# Reading an interface swap by swap: a minibinder on a phospholipid-binding protein

What is the target? It is a phospholipid-binding protein of the PBP family from Cohaesibacter, and the sequence shown may be only one domain of it.

Target sequence: MQLISPDFKNGDPLPQKSVSQGLGGEDLSPTLQWSGVPAEAKSLALTCYDPDAPTGSGFWHMIITNIPVSESGEISSATLPASAKSALNDAGTENFTGAYPPPDDPAHRYIFTLHALSLDEIEPDGMTGAYVRFNIMRNQLASASITGLFKNNG

What sits on it? A 68-residue minibinder, whose starting version is the first parent.

Starting binder: SLFGPGDEPMLEFLVDLLEEASDEDQAKFRAAFDADPEEFLDFMRALHRDDGLSFDEKRERFLAFIRR

Co-folded model of the target and the binder:
Amino acid sequence: MQLISPDFKNGDPLPQKSVSQGLGGEDLSPTLQWSGVPAEAKSLALTCYDPDAPTGSGFWHMIITNIPVSESGEISSATLPASAKSALNDAGTENFTGAYPPPDDPAHRYIFTLHALSLDEIEPDGMTGAYVRFNIMRNQLASASITGLFKNNG
Amino acid sequence: SLFGPGDEPMLEFLVDLLEEASDEDQAKFRAAFDADPEEFLDFMRALHRDDGLSFDEKRERFLAFIRR
């Protein structure tokens, strides 16, 4: 299973569109492309996690569930399939919230992960983000990640 | 349901531990939970509430538990 982007390479700077509007970005995820999803998968989930957030417990920028399975495919926050559902992210919004690290920090990592799941759905309505993420991790068959970096230069 | 209204902070703590865990240890988490969900959750609640342990000490206890 593999996850790539036409917008950046793993370990490269995050594309400007994926920076917060508060820093001149667009709050739009990169385009993500996958291949090699296990045949046993019943659904996909897509997450974006900043482990470097100053709270010491990380910051979830996006938690999407109920993505239809395909062996390969493409998605972005602007092109979610109709079946997709979103848990609230750590900014308290749905879908994707762009990068906004503190200006004095070193570059933060923004880890996009595609999760192949043994469940056909995870319903986020009425559930907290932690509960949704727990169910992703409990039911994961495989995952693939790509990391973008962003430093707020002030 | 297995979760009570006070479990949100414990679930955040558990997810934080799993984010740092290897793929092998995440698989051991899934096996430990599936074997006895009540025992697993009771262990996690007690571990999370233990103010005498650092995060690293709690992580080592968690890993020891799921590696049994």

Where do they meet? The site centers on a target helix carrying Ala130, Tyr131, Arg133, Phe134, Met137 and Arg138. Beside it lie strand residues such as Tyr49, Trp60 and Arg109, and loop residues Ser57, Gly58, Thr128 and Gln140. The binder covers this surface with a loop near its start and two helices.

How is any of this known? Both the structures and the effects on binding come from computer prediction, not from experiment, so whether any version really binds is an open question. Each mutant below is compared with the parent, the best version so far.

## L11K/V15S/D16S

What happens when three neighbors on the binder's helix 1 change together? In the parent, Leu11 lies against target Tyr131 and Phe134, Val15 touches Trp60, Arg133 and Phe134, and Asp16 rests on Ser57. The swaps bring in a lysine and two serines.

Prediction: This mutant is predicted to be strongly damaging, and the parent stays. The model no longer settles on a way to dock the binder, so there are no new contacts to read. A likely reason is that a charged lysine and a small polar serine replace greasy side chains facing aromatic rings, though the three swaps can't be separated.

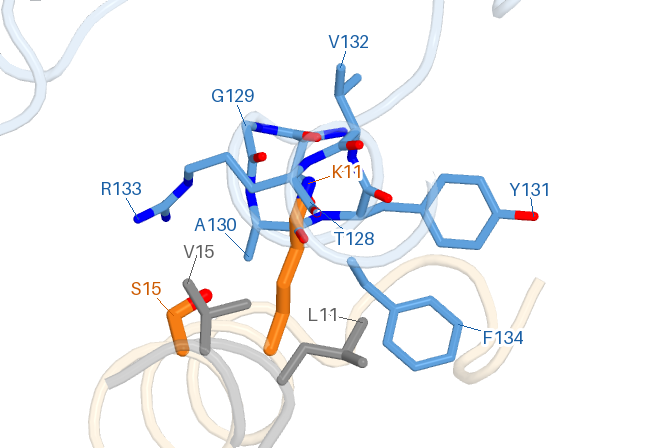
L11K and V15S laid onto the parent's pose, near target Tyr131, Arg133 and Phe134; old side chains are gray, new ones orange and target residues blue. In every panel, a dashed line is a polar contact in that particular model; the discussion ignores those that don't recur across predictions.

## E12Q/V15Q

Can glutamine serve at two helix 1 positions? Binder Glu12 sits loosely near target Ala130 and Arg133, while Val15 fills in against Trp60, Arg133 and Phe134.

Prediction: The pair is predicted to be strongly damaging, so the parent is kept. Again the binder has no reliable placement. Perhaps the polar amide at position 15 suits the greasy surroundings poorly, but E12Q also removes a negative charge near Arg133, and the two effects are entangled.

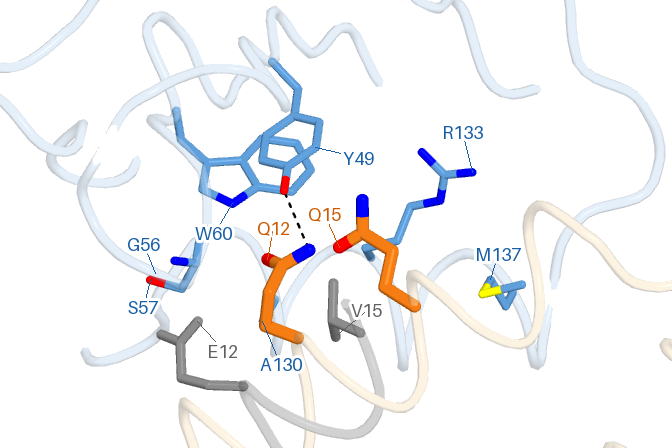
V15Q and E12Q, with target Trp60, Ala130, Arg133 and Met137 among the residues drawn.

## F3P/L18V

How much depends on the exact greasy residue at the binder's edge? Phe3, in the loop before helix 1, stacks against target Tyr131 and Phe134. Leu18, on helix 1, leans on Met137.

Prediction: Both swaps together are predicted to be tolerated, with no real change, and the parent remains. Pro3 keeps Tyr131 but gives up Phe134, while Val18 still meets Met137. The likely reason is that both new side chains are still nonpolar.

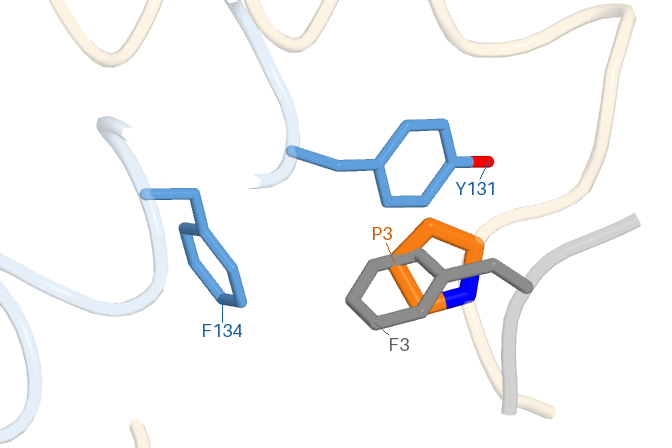
F3P beside target Tyr131 and Phe134.

## F3L/D16I/F33Y

What if the loop, helix 1 and helix 2 each take one swap? Phe3 covers target Tyr131 and Phe134, Asp16 rests on Ser57, and Phe33 on helix 2 lies over Phe134 and Arg138.

Prediction: This mutant is predicted to be advantageous, and all three swaps carry forward into a new parent. Leu3, Ile16 and Tyr33 keep the same target partners as the residues they replace, and binder Gln26 newly meets Met137. These contacts hardly explain the gain, and no single swap can claim it.

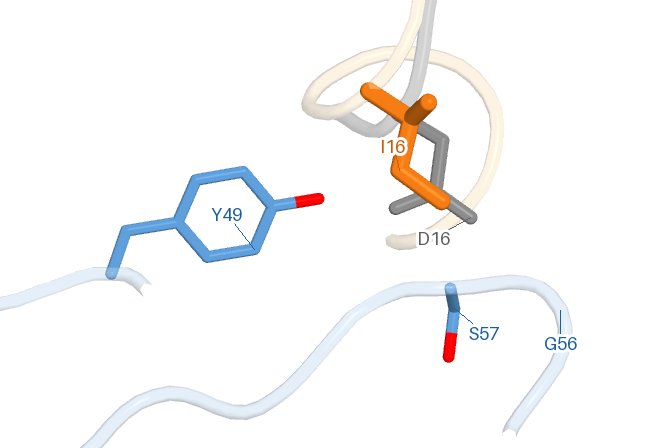
D16I near target Tyr49, Gly56 and Ser57.

## E8D/Y33H

Does a shorter acid work at position 8, and a histidine at 33? Glu8, on helix 1, hydrogen-bonds to target Thr128, and Tyr33 lies over Phe134 and Arg138.

Prediction: The mutant is predicted to be damaging, and the parent holds its place. Yet Asp8 keeps its bond to Thr128, and His33 keeps its packing and adds a hydrogen bond to Arg138. Elsewhere, binder Val15 loses Phe134 and Gln26 loses Met137. That lost greasy contact may matter, but the local contacts alone don't account for the result.

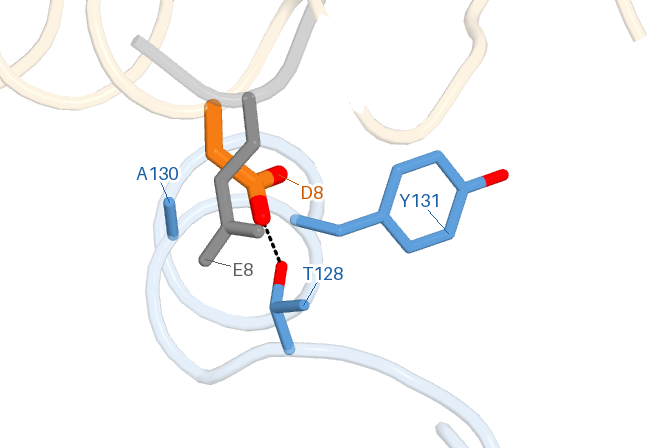
E8D near target Thr128, Ala130 and Tyr131.

## E19M

What does one swap from acid to thioether do in the middle of helix 1? Glu19 lies against target Trp60.

Prediction: On its own, this swap is predicted to be advantageous, and Met19 joins the parent. It still covers Trp60 and now reaches Met137, which Val15 also touches. Binder Arg30 shifts its hydrogen bond from the backbone of Met137 to that of Gln140, and Phe29 lets go of Met137. The likely reason is that an uncharged, greasy side chain suits Trp60 and Met137 better than a carboxylate.

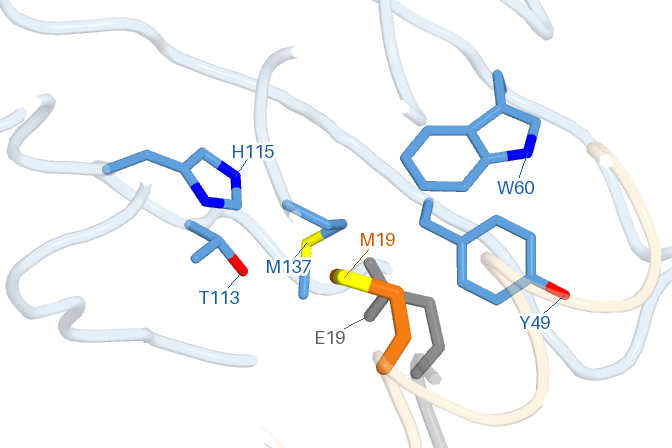
E19M among target Tyr49, Trp60, Thr113, His115 and Met137.

## V15L/F29M

Can other greasy residues stand in for Val15 and Phe29? Val15 touches target Trp60, Arg133, Phe134 and Met137. Phe29, on helix 2, lies over Phe134 and Arg138.

Prediction: The two swaps are predicted to be strongly damaging, and the parent is unchanged. Leu15 meets only Ala130 and Arg133, and Met29 makes no lasting contact. Met19 trades Met137 for Tyr49, and Arg30 drops its bond to Gln140. Being greasy seems not to be enough here; size and shape probably count too.

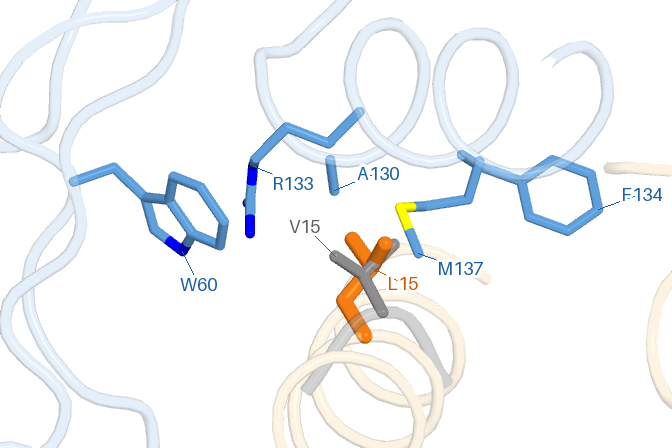
V15L near target Trp60, Ala130, Arg133, Phe134 and Met137.

## M19N/Q26N

Would asparagine do at the two positions facing Met137 and Gln140? Met19 covers target Trp60 and Met137, and Gln26, on helix 2, hydrogen-bonds to Gln140.

Prediction: The mutant is predicted to be strongly damaging, so Met19 and Gln26 stay in the parent. Asn19 only skims Tyr49, Trp60 and Met137, while Asn26 lies loosely near Met137 without the bond to Gln140. A short polar side chain likely gives Trp60 too little greasy cover, though the loss at 26 may contribute.

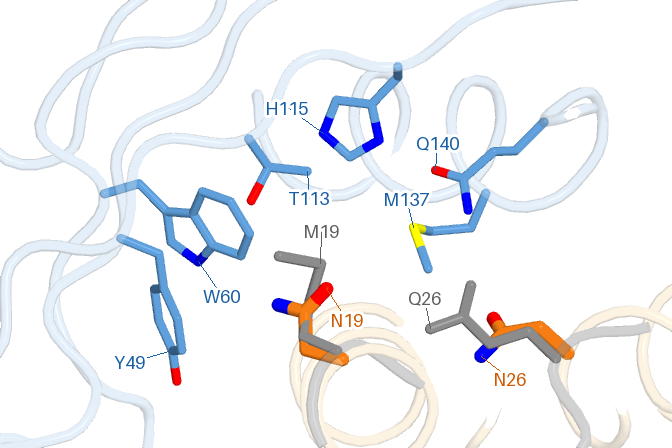
M19N and Q26N, with target Trp60, Met137 and Gln140 among the residues drawn.

## L3R/D34E

Can the loop accept a positive charge while helix 2 takes a longer acid? Leu3 covers target Tyr131 and Phe134, and Asp34 forms a salt bridge with Arg138.

Prediction: The pair is predicted to be tolerated, about level with the parent, which is kept. Arg3 is only loosely near Tyr131, and Glu34 has no steady partner. However, binder Leu2 moves onto Tyr131 and Phe134, and the backbone of Gly4 hydrogen-bonds to Tyr131. This replacement cover from Leu2 may offset what is lost.

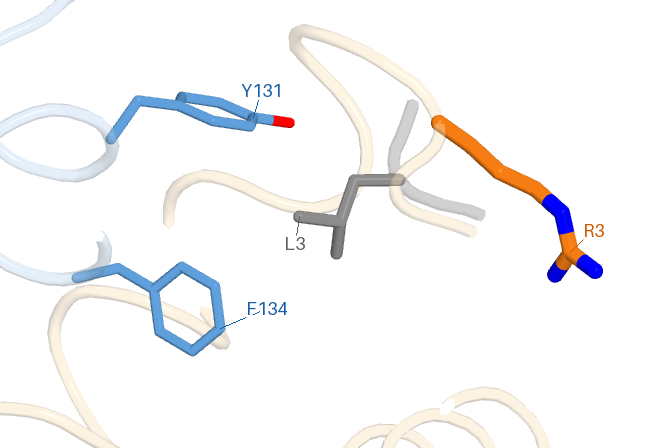
L3R beside target Tyr131 and Phe134.

## L3G/E8Q/V15M

What if the loop loses its side chain while helix 1 takes a neutral amide and a longer greasy residue? Leu3 covers target Tyr131 and Phe134, Glu8 hydrogen-bonds to Thr128, and Val15 touches Trp60, Arg133, Phe134 and Met137.

Prediction: Together these are predicted to be strongly damaging, and none is carried forward. Gly3 is only close to Thr128 and Tyr131, though Leu2 again covers Tyr131 and Phe134. Gln8 keeps its bond, and Met15 loses Trp60 while holding its other partners. The lost cover on Trp60 is one possible reason, but the mutant doesn't isolate it.

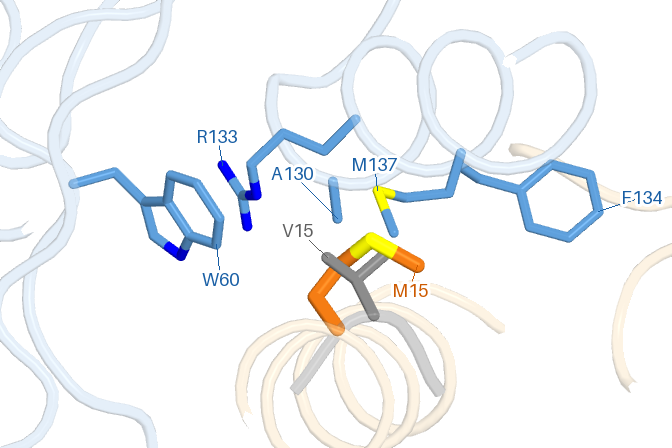
V15M near target Trp60, Ala130, Arg133, Phe134 and Met137.

## L17I

Does a swap matter where the binder has no contact? Leu17 lies on helix 1 but makes no steady contact with the target.

Prediction: This single swap is predicted to be tolerated, making next to no difference, and the parent stays. Ile17 also has no target partner, although binder Phe29 picks up Met137. The likely reason is simple: one greasy residue replaces another of the same size, away from the interface.

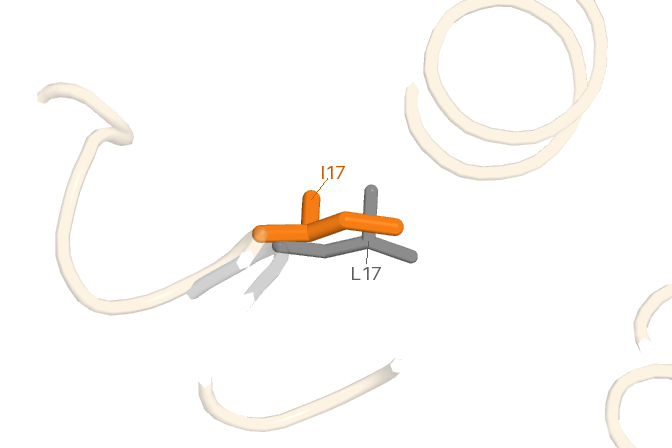
L17I, with no target residue close enough to be drawn.

## I16Y/F29G/R30Y

Can a tyrosine at 30 make up for an emptied position 29? Ile16 rests on target Ser57, Phe29 lies over Phe134 and Arg138, and Arg30 covers Arg138 and hydrogen-bonds to the backbone of Gln140.

Prediction: The combination is predicted to be strongly damaging, and the parent is retained. Tyr16 still meets Ser57, and Tyr30 spreads over Phe134, Met137 and Arg138, but Gly29 touches nothing. Leu3 and Leu11 both lose Phe134, and Val15 loses Trp60. Removing a whole aromatic side chain at 29 is a likely contributor, not a proven cause.

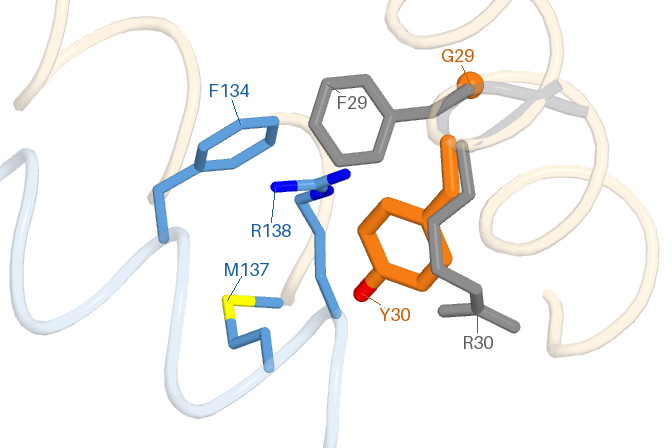
R30Y and F29G near target Phe134, Met137 and Arg138, with the old binder laid onto the new pose.

## I16D/R30Q

What if position 16 returns to its original aspartate while position 30 loses its charge? Ile16 rests on target Ser57. Arg30 lies against Arg138 and bonds to the backbone of Gln140.

Prediction: This mutant is predicted to be advantageous, and both swaps enter the parent. Asp16 now hydrogen-bonds to Tyr49 and to the backbone of Gly58. Gln30 bonds to the backbone of Met137, Arg138 and Gln140, and still packs against Arg138. Polar groups finding polar partners is a fitting explanation, with the added benefit that Gln30 puts no positive charge beside Arg138. The share of each swap is unknown.

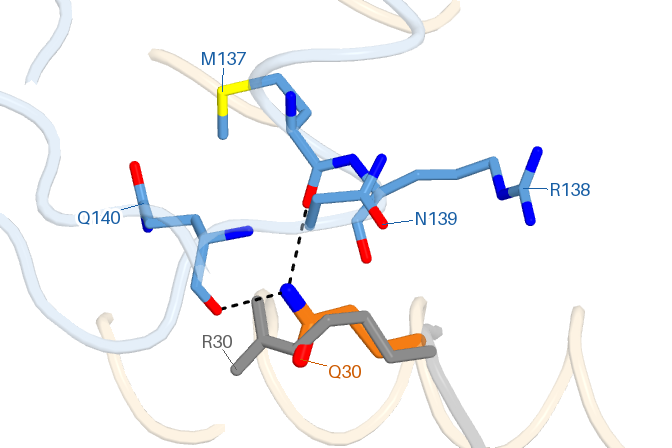
R30Q near target Met137, Arg138, Asn139 and Gln140.

## E8D/E20R

What does reversing a charge do at the far side of helix 1? Glu20 forms a salt bridge with target Arg109, and Glu8 hydrogen-bonds to Thr128.

Prediction: The mutant is predicted to be strongly damaging, and the parent survives intact. No dependable docked arrangement emerges. Arginine at 20 would face another arginine, so repulsion is a likely reason, though E8D changes alongside it.

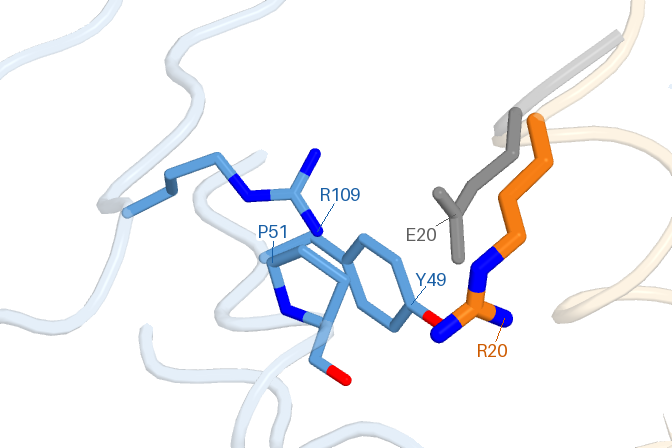
E20R laid onto the parent's pose, near target Tyr49, Pro51 and Arg109.

## E8A/E20N/F29R

Can three contact residues change type at once? Glu8 bonds to target Thr128, Glu20 pairs with Arg109, and Phe29 covers Phe134, Met137 and Arg138.

Prediction: The trio is predicted to be strongly damaging, so the parent is kept. The binder's position can't be modelled with confidence. Arg29 would bring a positive charge toward Arg138, a plausible problem, but both acids are lost as well.

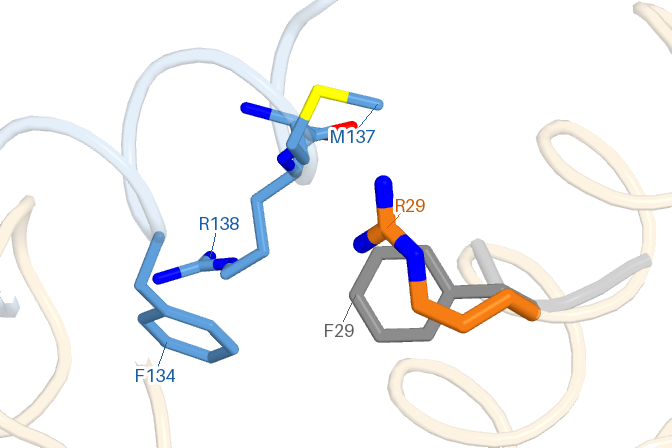
F29R laid onto the parent's pose, near target Phe134, Met137 and Arg138.

## L11T/M19V/Q30S

How do three smaller side chains fare? Leu11 lies on target Tyr131 and Phe134, and Met19 covers Tyr49, Trp60 and Met137. Gln30 packs on Arg138 and bonds to the backbone of Met137, Arg138 and Gln140.

Prediction: The mutant is predicted to be damaging, though less severely than many others, and the parent stays. Thr11 trades Phe134 for Ala130, Val19 loses Met137, and at Ser30 only a bond from the binder's own backbone to Arg138 remains. Shorter side chains probably reach too little of the target.

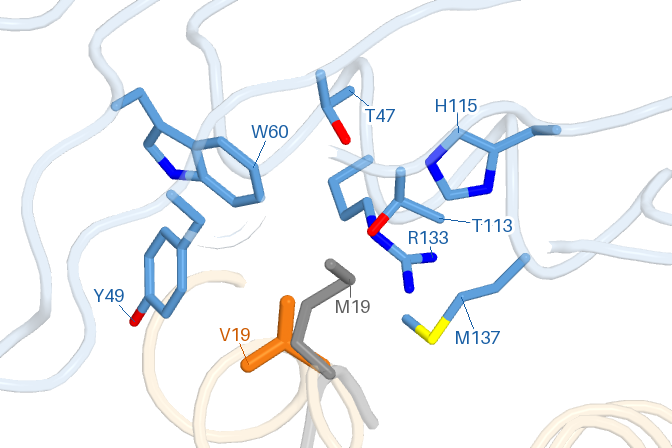
M19V, with target Tyr49, Trp60 and Met137 among the residues drawn.

## E12D/D16E/F29V

Is keeping the charge enough if the length changes? Glu12 touches target Ala130 and pairs with Arg133. Asp16 bonds to Tyr49 and the backbone of Gly58, and Phe29 covers Phe134, Met137 and Arg138.

Prediction: These swaps are predicted to be strongly damaging, and the parent is unchanged. Asp12 gives up Arg133 and leans on Ser57, Glu16 has only loose contact around Tyr49 and Ser57, and Val29 keeps Met137 alone. Acid length seems to matter at both positions, although the smaller residue at 29 may share the blame.

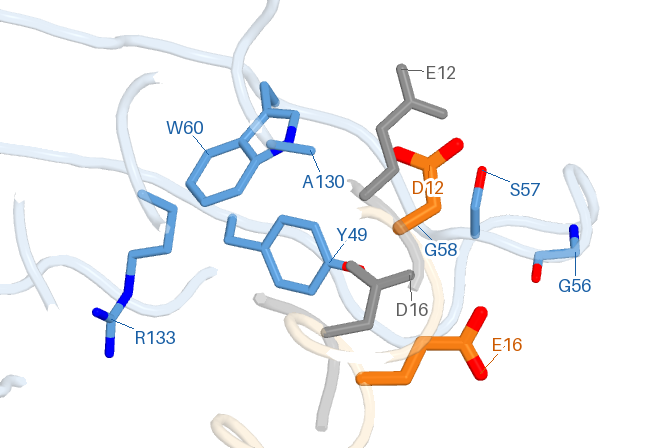
D16E and E12D, with target Tyr49, Ser57, Gly58 and Arg133 among the residues drawn.

## E8K/E12P/V15L

What if helix 1 takes a proline between two other swaps? Glu8 bonds to target Thr128, Glu12 pairs with Arg133, and Val15 touches Trp60, Arg133, Phe134 and Met137.

Prediction: This is predicted to be strongly damaging, and the parent remains. The model finds no convincing pose. Proline tends to disrupt a helix from within, a likely reason, yet the other two swaps could also contribute.

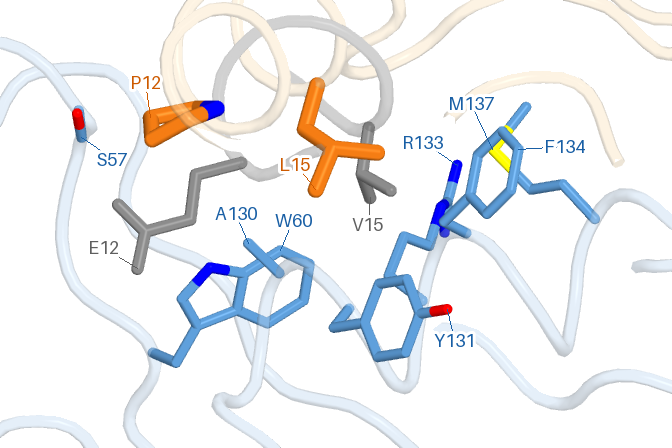
V15L and E12P, with target Trp60, Ala130, Arg133 and Phe134 among the residues drawn.

## L3E/E8L/F29W

Does a larger ring work at 29 while acid and leucine trade places at 3 and 8? Leu3 covers target Tyr131 and Phe134, Glu8 bonds to Thr128, and Phe29 lies on Phe134, Met137 and Arg138.

Prediction: The mutant is predicted to be strongly damaging, and the parent stands. Its placement on the target is unresolved. Leu8 can't replace Glu8's side-chain hydrogen bond, which may be part of the reason, but Glu3 and the bulkier Trp29 are equally open to suspicion.

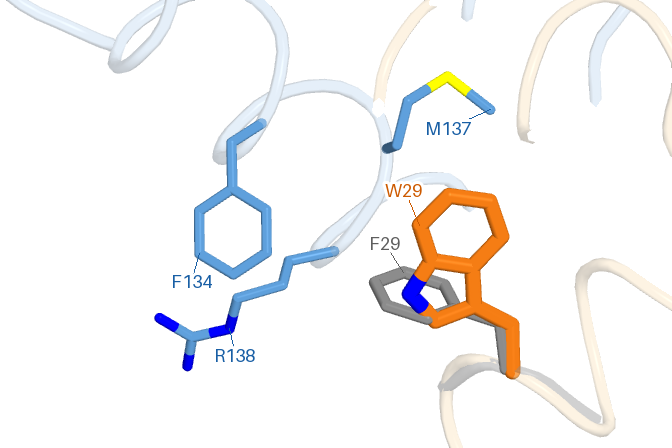
F29W laid onto the parent's pose, near target Phe134, Met137 and Arg138.

## The design that remains

Which version is best overall? It is the parent set by I16D/R30Q, predicted to be far better than the start. Its net differences are F3L, E19M, R30Q and F33Y, with Asp16 back as it began.

Final binder: SLLGPGDEPMLEFLVDLLMEASDEDQAKFQAAYDADPEEFLDFMRALHRDDGLSFDEKRERFLAFIRR

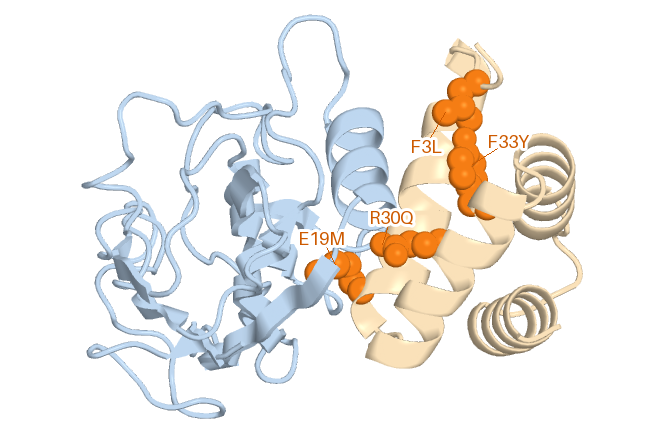
The whole final complex, target pale blue and binder pale orange, with side chains that differ from the start as orange spheres.

## What this target wants from a binder

Which positions carry the interface? The predictions favor a greasy face against target Tyr131, Phe134, Met137 and Trp60, built from binder Leu3, Leu11, Leu14, Val15, Leu18, Met19 and Phe29. Met19 has the clearest support, because E19M is advantageous alone. Val15 and Phe29 look least replaceable: every mutant that changes either is strongly damaging, whether the new residue is polar or greasy, though always in company. Position 3 is more forgiving, since proline and arginine appear in tolerated mutants.

Where does polarity belong? Around the rim. The predictions favor acids at 8, 12, 16 and 20, facing Thr128, Arg133, Tyr49 with Gly58, and Arg109. Position 16 is less settled, because isoleucine also appears in an advantageous mutant. Gln30 suits the exposed backbone near Arg138, and Gln26 can bond to Gln140.

What is best avoided? The predictions speak against lysine at 11, asparagine at 19, proline at 12, and positive charge facing Arg109 or Arg138. These warnings come from combined swaps, so they remain provisional. Matching contacts are no guarantee either, as E8D/Y33H shows.